# Fitting a helical minibinder to a TPR protein

Oily side chains gain from being buried, while charged and polar ones pay for leaving water unless they find a partner. A binder to this site must satisfy both kinds, because aromatic and aliphatic patches lie among threonines, acids and bases. The target is a TPR repeat-containing protein from Aphanizomenonaceae, possibly a single domain of it, and the binder has 91 residues.

Target sequence: MNEKSPPLDLVSQMSQLAVDLKQGKLDNIFVQIDNFNQYDPTQYYLKQIEFAANYYLENEPNNLNWRYTLVLSQLLQRKAPELIHNLTELTKYDRQNPYTWLYLAFVYLYDFQPKQAQKQLIIAEKLNPNIPELKTLKTVTNIMKFLPLIHL

Starting binder: MDDETVEAIEKFIEEGFKDGPEDFLEKLLEIAEEALESADKDDPEKKAEVILIALAIIAVSKAFFKNLGEDEIVRKYTDKALDIIKKVLRR

Co-folded model of the target and the binder:
């Protein structure tokens, strides 16, 4: 069994991506996600970063850097149920950030819950109506409410 | 209108299952890629169409392969679908 910690340059990359996620810099995130997935195809380091974030958040639950790091690690692992929980927690600690509500809405759409996604998009739009993705995600949400065959 | 679009998507999904689920997923992927290429920067309806097709790919992969323990196949198509969503949102 390989017991190595994540490399320090990888931890630094995740920390910067967590800042970009908080700031809604999606273009930076998309570029770096492609690079990260090639480096860590088995998700070995993502799981260790997730474990570390959960450990530190037990002692410091209001640490936004670790909360965004946790959310980012779970987003890269496609963990929709855990993402819904942790993004909901993040909206409590960073309530005025429209991007956290936008990400929560997207994860609800990924989980085929358009009514919940709509609730989050209303809040995101109230906080910043000029987010470019809002029109597209509102349209997806409205159409999805009428597609019962997608329910699993 | 979008009732016609919904019905077309539902019919296409039903017919695709007849060809086997992985072949159907590849066909959906081709359709999503073509829709991505035609999506305009300021056309939220077209972008939503791309995203809905990509989400359908994820749903189909889970419906057929998650309960069979084929997590790698679900991950493969989920990653491809999310890449398409990423590209259309960057427009």
């Amino acid at each position: 069994m390989n017991e190595k910690s994540p490399p320090l340059d990888l931890v630094s990359q995740m920390s910067q991506l967590a800042v970009d996620l908080k700031q809604g810099k999606l273009d930076n995130i998309f570029v770096q996600i492609d690079n990260f997935n090639q480096y860590d195809p088995t998700q070995y380091y993502l799981k260790q970063i997730e474990f570390a974030a959960n450990y530190y958040l037990e002692n410091e639950p209001n640490n936004l850097n670790w909360r965004y790091t946790l959310v980012l690690s779970q987003l890269l692992q496609r963990k929709a149920p855990e993402l819904i929980h942790n993004l909901t927690e993040l909206t409590k600690y960073d309530r005025q950030n429209p991007y956290t509500w936008l990400y929560l809405a997207f994860v609800y759409l990924y989980d085929f819950q358009p009514k919940q996604a709509q609730k989050q998009l209303i809040i995101a739009e109230k906080l910043n109506p000029n987010i470019p993705e809002l029109k597209t995600l509102k349209t997806v949400t409205n159409i999805m409410k009428f597609l019962p065959l997608i329910h699993l | 209108m979008d009732d016609e679009t919904v019905e077309a998507i539902e019919k296409f999904i039903e017919e695709g299952f007849k060809d086997g689920p992985e072949d159907f997923l590849e066909k959906l992927l081709e359709i999503a890629e073509e829709a991505l290429e035609s999506a305009d920067k300021d056309d939220p309806e077209k972008k939503a169409e791309v995203i809905l097709i990509a989400l359908a790919i994820i749903a189909v992969s889970k419906a057929f392969f998650k309960n069979l323990g084929e997590d790698e196949i679900v991950r493969k198509y989920t990653d491809k679908a999310l890449d398409i969503i990423k590209k259309v949102l960057r427009r």

Computation, with no measurement, supplies every structure and every verdict on whether an edit strengthens, weakens or maintains binding. Each candidate is made from the running best, initially the starting binder, and compared with it. Edited positions always belong to the binder.

## Helix 4 and the rim of the interface

Arg75, on helix 4, only grazes the target's Gln43. What happens when R75E reverses its charge?

Result: The candidate is about level by the score, so Arg75 stays. Glu75 has no lasting contact with the target, which suggests that charge here matters little in this pose.

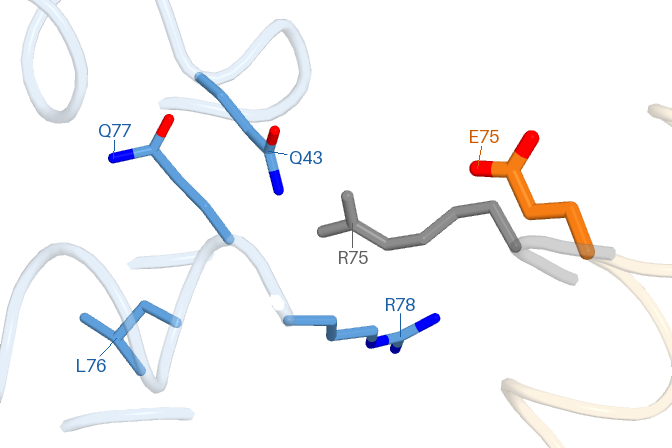
R75E near the target's Gln43 and Arg78, with the old side chain gray, the new one orange and target residues blue. These views use one predicted model apiece and draw its polar contacts as dashes; the description keeps to bonds found in a majority of the models.

Glu10, on helix 1, brushes the target's Leu147 and Pro148, and Lys62, on helix 3, brushes its Tyr110. How does E10D + K62V fare?

Result: The pair underperforms in silico and is dropped. No reliable pose emerges. Both side chains become shorter and may lose their reach, but their effects cannot be separated.

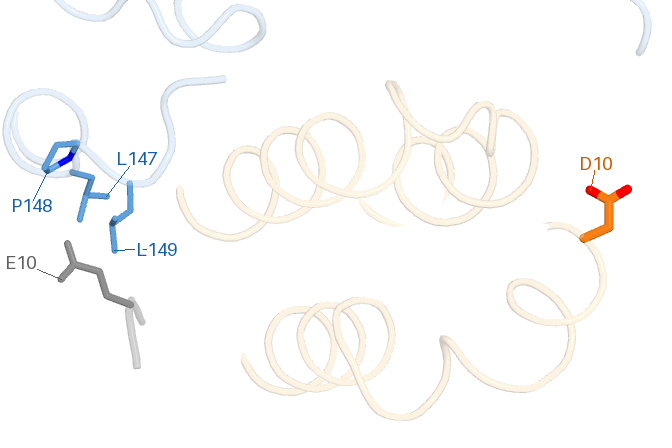
E10D overlaid on the earlier pose, near the target's Leu147, Pro148 and Leu149.

Leu89, near the end of helix 4, lightly touches the target's Glu133. What does the polar edit L89Q do?

Result: It is predicted to impair binding, and Leu89 remains. The binder's placement becomes uncertain. An amide could in principle pair with glutamate, but leucine's nonpolar shape may matter more.

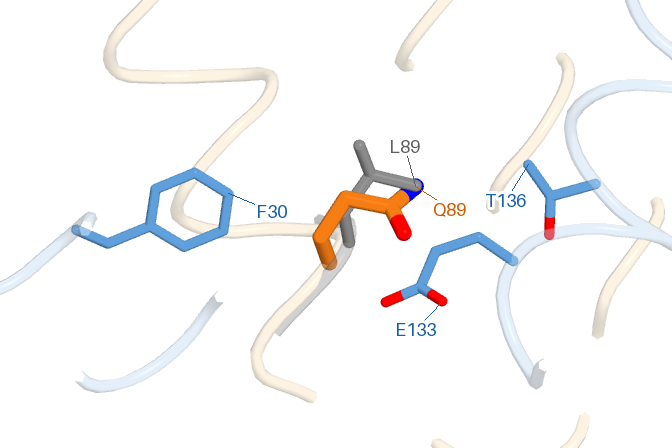
L89Q overlaid on the earlier pose, with the target's Phe30, Glu133 and Thr136.

## Helix 3 and its neighbors

Ala59, on helix 3, rests against the target's Phe112. What follows from enlarging it with A59L?

Result: The calculation disfavors the edit and gives no trustworthy pose, so alanine is kept. Its methyl group probably fills the available space already, leaving leucine to crowd the ring.

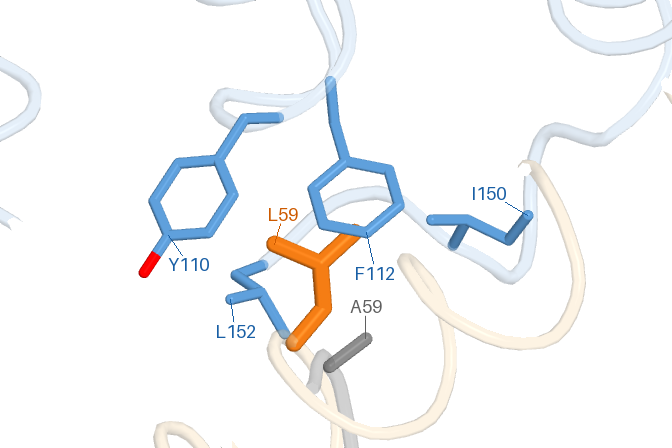
A59L overlaid on the earlier pose, among the target's Tyr110, Phe112, Ile150 and Leu152.

How does R75Y fare, placing an aromatic ring where Arg75 skims the target's Gln43?

Result: Predicted binding is essentially unchanged, and the running best stands. Like glutamate, tyrosine finds no steady partner, so this position seems tolerant of very different chemistry.

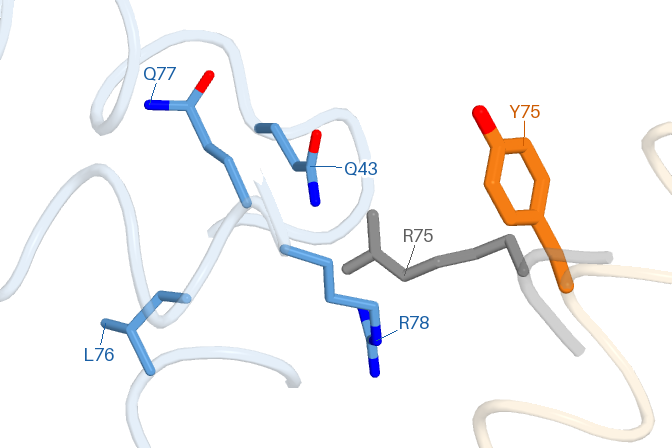
R75Y near the target's Gln43, Leu76, Gln77 and Arg78.

Lys62 makes glancing contact with the target's Tyr110. What is the effect of K62S alone?

Result: The candidate is inferior by the score, cannot be placed reliably and is set aside. Both candidates that shorten this lysine fall behind, hinting that its length or charge contributes more than the faint contact suggests.

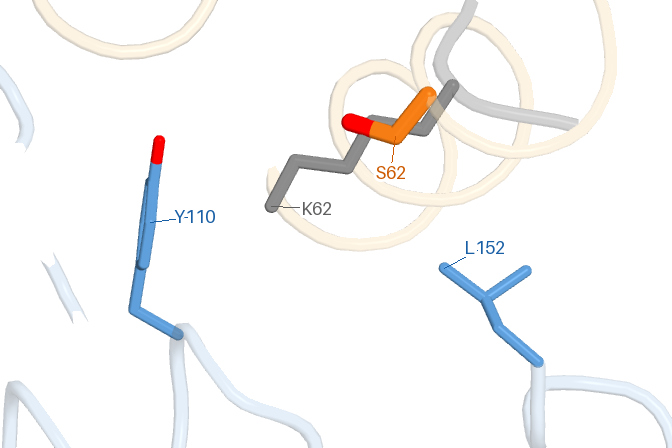
K62S overlaid on the earlier pose, near the target's Tyr110 and Leu152.

Leu55, in the middle of helix 3, lies against the target's Phe112. What comes of trimming it with L55V?

Result: The edit underperforms in silico and leaves the pose in doubt, so Leu55 stays. Valine is also nonpolar, but it is shorter and less suited to a helix, and it may fail to reach the ring.

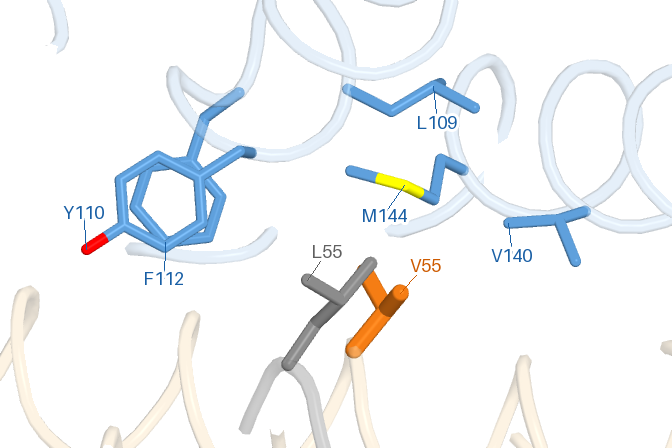
L55V with the target's Leu109, Tyr110, Phe112, Val140 and Met144.

On helix 3, Ala48 sits against the target's Thr139 and Ile51 against its Val140, while Leu89 on helix 4 grazes its Glu133. How does A48F + I51V + L89K compare?

Result: The trio is disfavored by the calculation and discarded, with no dependable pose. Crowding at 48, a gap at 51 or a charge at 89 could each be responsible.

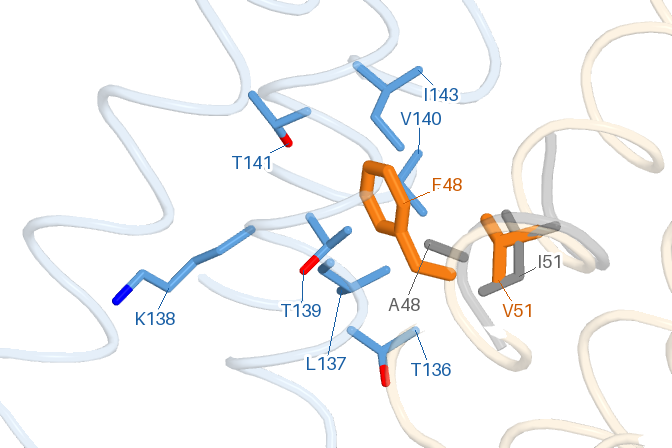
A48F and I51V overlaid on the earlier pose, beside the target's Thr136, Thr139, Val140 and Ile143.

What if L89Y puts a phenol ring where Leu89 just reaches the target's Glu133?

Result: Binding is predicted to suffer, and leucine is retained. The pose is again uncertain. Like glutamine, tyrosine offers a hydrogen bond donor, but its bulky ring may fit poorly.

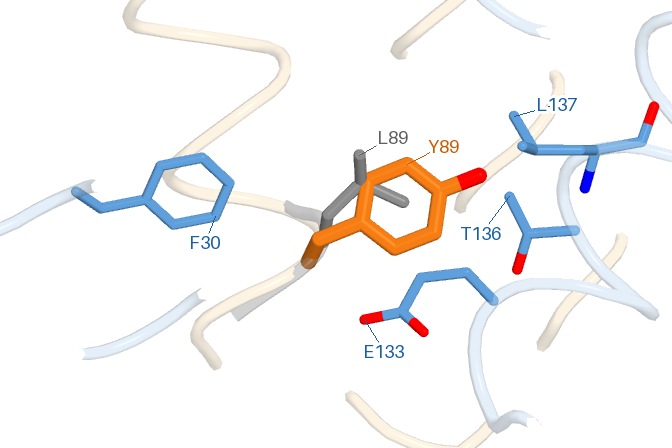
L89Y overlaid on the earlier pose, with the target's Phe30, Glu133, Thr136 and Leu137.

Pro44, at the start of helix 3, leans on the target's Lys135. What does P44E do?

Result: The candidate is far superior by the score and becomes the running best. Glu44 keeps the Lys135 contact and hydrogen bonds to both the backbone and side chain of the target's Thr136. The binder's Leu55 also gains contact with the target's Tyr110. Proline's side chain cannot hydrogen bond, so the carboxylate plausibly anchors this end of the helix.

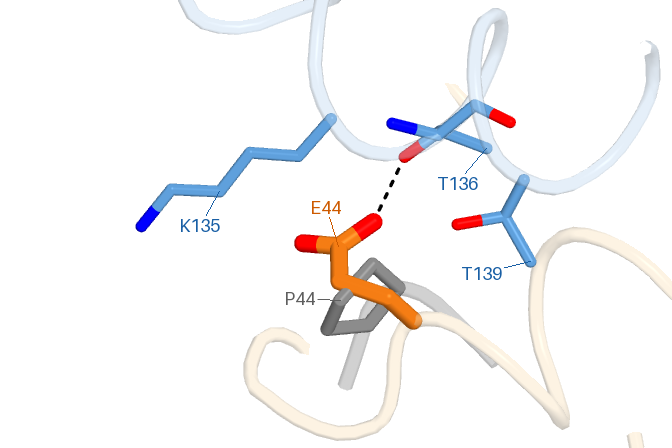
P44E with the target's Lys135, Thr136 and Thr139.

## Helix 1 and the two interface helices

In the current pose, Ile9, Glu10 and Phe17 of helix 1 have no steady contact with the target. How does I9V + E10R + F17R fare?

Result: It outperforms in silico, and all three edits carry forward. None of the new residues makes a steady contact either. On helix 4, Thr78 now meets the target's Arg78, Leu82 leaves its Tyr110, and Asp83 no longer lies close to its like-charged Asp34. Eased repulsion may help, but no single edit can be credited.

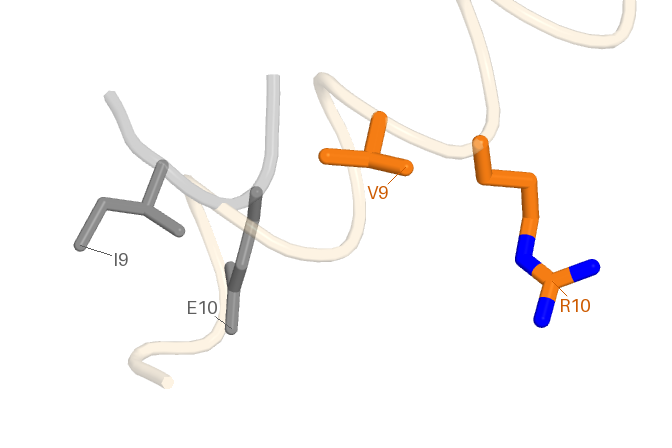
E10R and I9V, with the old binder overlaid on the new pose and no target residue close enough to draw.

Leu68, in a loop, makes no lasting target contact, whereas Lys86 on helix 4 lies against the target's Phe30. What is the effect of L68T + K86R?

Result: The calculation favors the pair, which joins the running best. Thr68 remains out of contact, and Arg86 keeps the contact with Phe30. Arginine's flat guanidinium may suit the ring, or threonine may suit the loop, but the contacts do not decide between them.

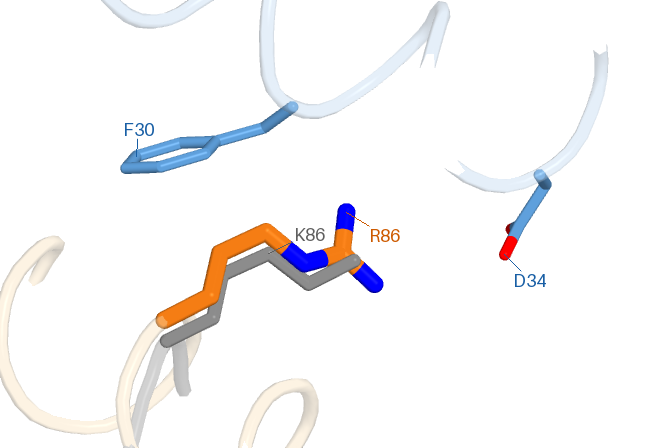
K86R beside the target's Phe30 and Asp34.

Lys47, on helix 3, lies along the target's Thr136. What happens with the shorter, nonpolar side chain of K47V?

Result: It is predicted to impair binding severely, so Lys47 stays. Val47 hardly reaches Thr136, Glu44 loses its bond to that residue's backbone, and Leu89 comes away from the target's Glu133 and Thr136. Arg86 gains a salt bridge to the target's Asp34, but Asp83 also moves near that acid. The long lysine appears to support the whole cluster around Thr136.

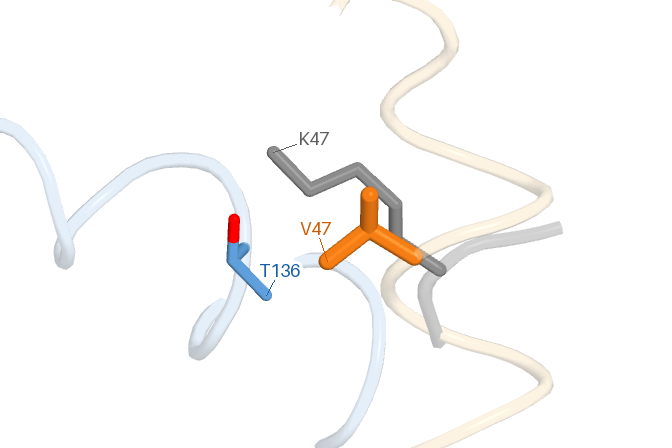
K47V beside the target's Thr136.

On helix 4, Asp79 hydrogen bonds to the target's Asn37 and forms a salt bridge with its Arg78, while Arg86 rests on its Phe30. How does D79Y + R86F compare?

Result: The candidate is far inferior by the score and is dropped. Tyr79 merely leans on Arg78, although Phe86 spreads over the target's Phe30, Ile33 and Phe106. The pose shifts, parting Ala48 from the target's Val140 and Leu55 from its Tyr110. The added packing probably cannot repay the lost polar pairing and displaced helix 3, though neither edit is tested alone.

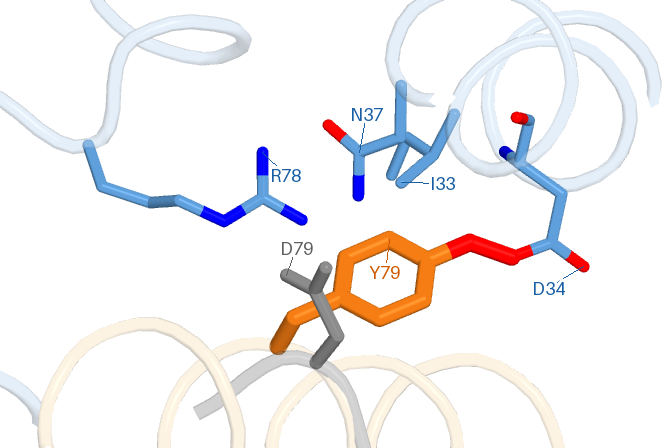
D79Y with the target's Ile33, Asp34, Asn37 and Arg78.

## Outlying positions and the interface edges

Asp2, in the binder's N-terminal loop, has no steady partner on the target. What does removing its charge with D2S do?

Result: The calculation is roughly indifferent, and Asp2 is kept. Ser2 makes no lasting contact either, as expected for a position away from the interface.

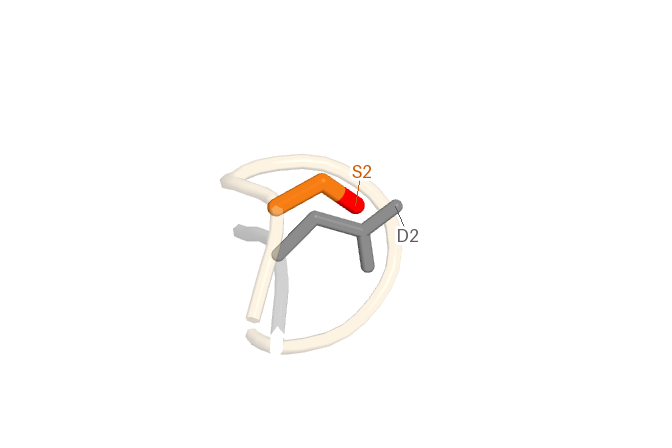
D2S, with no target residue close enough to draw.

Leu36, on helix 2, also lacks a steady target contact. How does L36Y fare?

Result: It is predicted to improve binding and enters the running best. Tyr36 does not engage the target, so the contacts offer no explanation. An effect on the binder's own fold is possible.

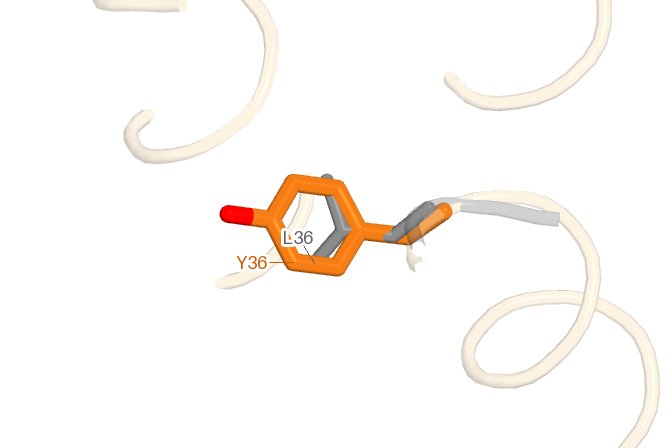
L36Y, with no target residue close enough to draw.

Leu89 now nestles against the target's Glu133, Thr136 and Leu137. What comes of L89F, which is larger but still nonpolar?

Result: The candidate underperforms in silico, and leucine stays. Phe89 touches the same residues. Since glutamine and tyrosine also fall short, the site seems to prefer leucine's size and branched shape as well as its oiliness.

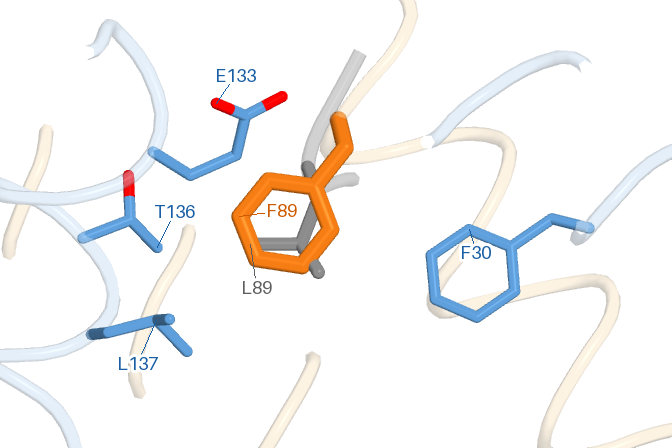
L89F with the target's Phe30, Glu133, Thr136 and Leu137.

On helix 3, Glu45 grazes the target's Thr139 and Ala63 sits against its Leu152, while Leu89 on helix 4 meets its Glu133, Thr136 and Leu137. What is the effect of E45L + A63L + L89F?

Result: The combination is disfavored by the calculation and is not kept. Leu45 only skims the target's Thr139 and Ile143, Leu63 has just a faint contact with Leu152, and Phe89 keeps the same neighbors. The binder's Val9 loses a contact it had acquired with the target's Ile150. L89F is unfavorable alone and may account for the decline.

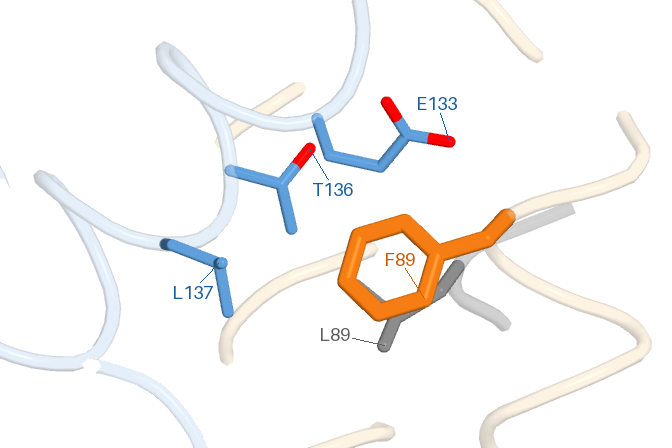
L89F with the target's Glu133, Thr136 and Leu137.

## The whole interface

The overall best carries I9V + E10R + F17R + L36Y + P44E + L68T + K86R. It is far superior to the start by the score, and its interface is predicted with confidence.

Best binder: MDDETVEAVRKFIEEGRKDGPEDFLEKLLEIAEEAYESADKDDEEKKAEVILIALAIIAVSKAFFKNTGEDEIVRKYTDKALDIIRKVLRR

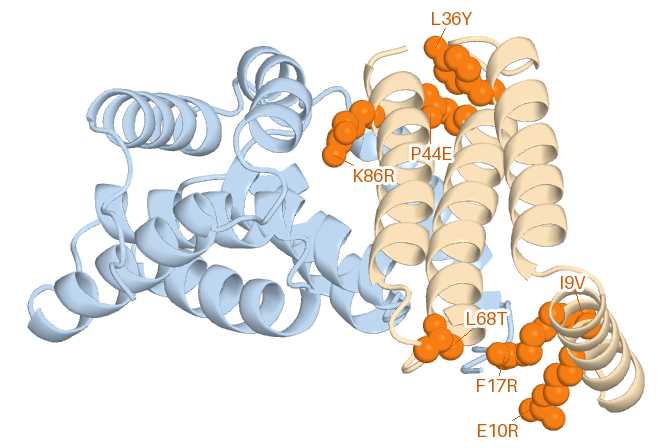
The final complex, with the target pale blue, the binder pale orange and the side chains that differ from the start as orange spheres.

The predictions favor a closely fitted nonpolar face on helix 3. The binder's Ala48, Ile51 and Leu52 cover the target's Thr139, Val140, Ile143 and Met144, while Leu55, Ile58 and Ala59 meet its Tyr110 and Phe112. Position 55 appears to need leucine's reach, and position 59 a small side chain. Helix 1 and Ala63 add contacts with the target's Pro148, Ile150 and Leu152.

Around the target's Thr136, the predictions favor a hydrogen-bonding glutamate at binder position 44, a long lysine at 47 and leucine at 89. On helix 4, they favor keeping Asp79 opposite the target's Arg78 and a long basic residue at 86 against its Phe30, with Leu82 and Ile85 covering the target's Tyr110 and Phe106.

The edits to avoid, by these predictions, are shortening Lys47, Leu55 or Lys62, enlarging Ala59, putting polar or aromatic residues at 89, and trading the charged residues at 79 and 86 together for rings.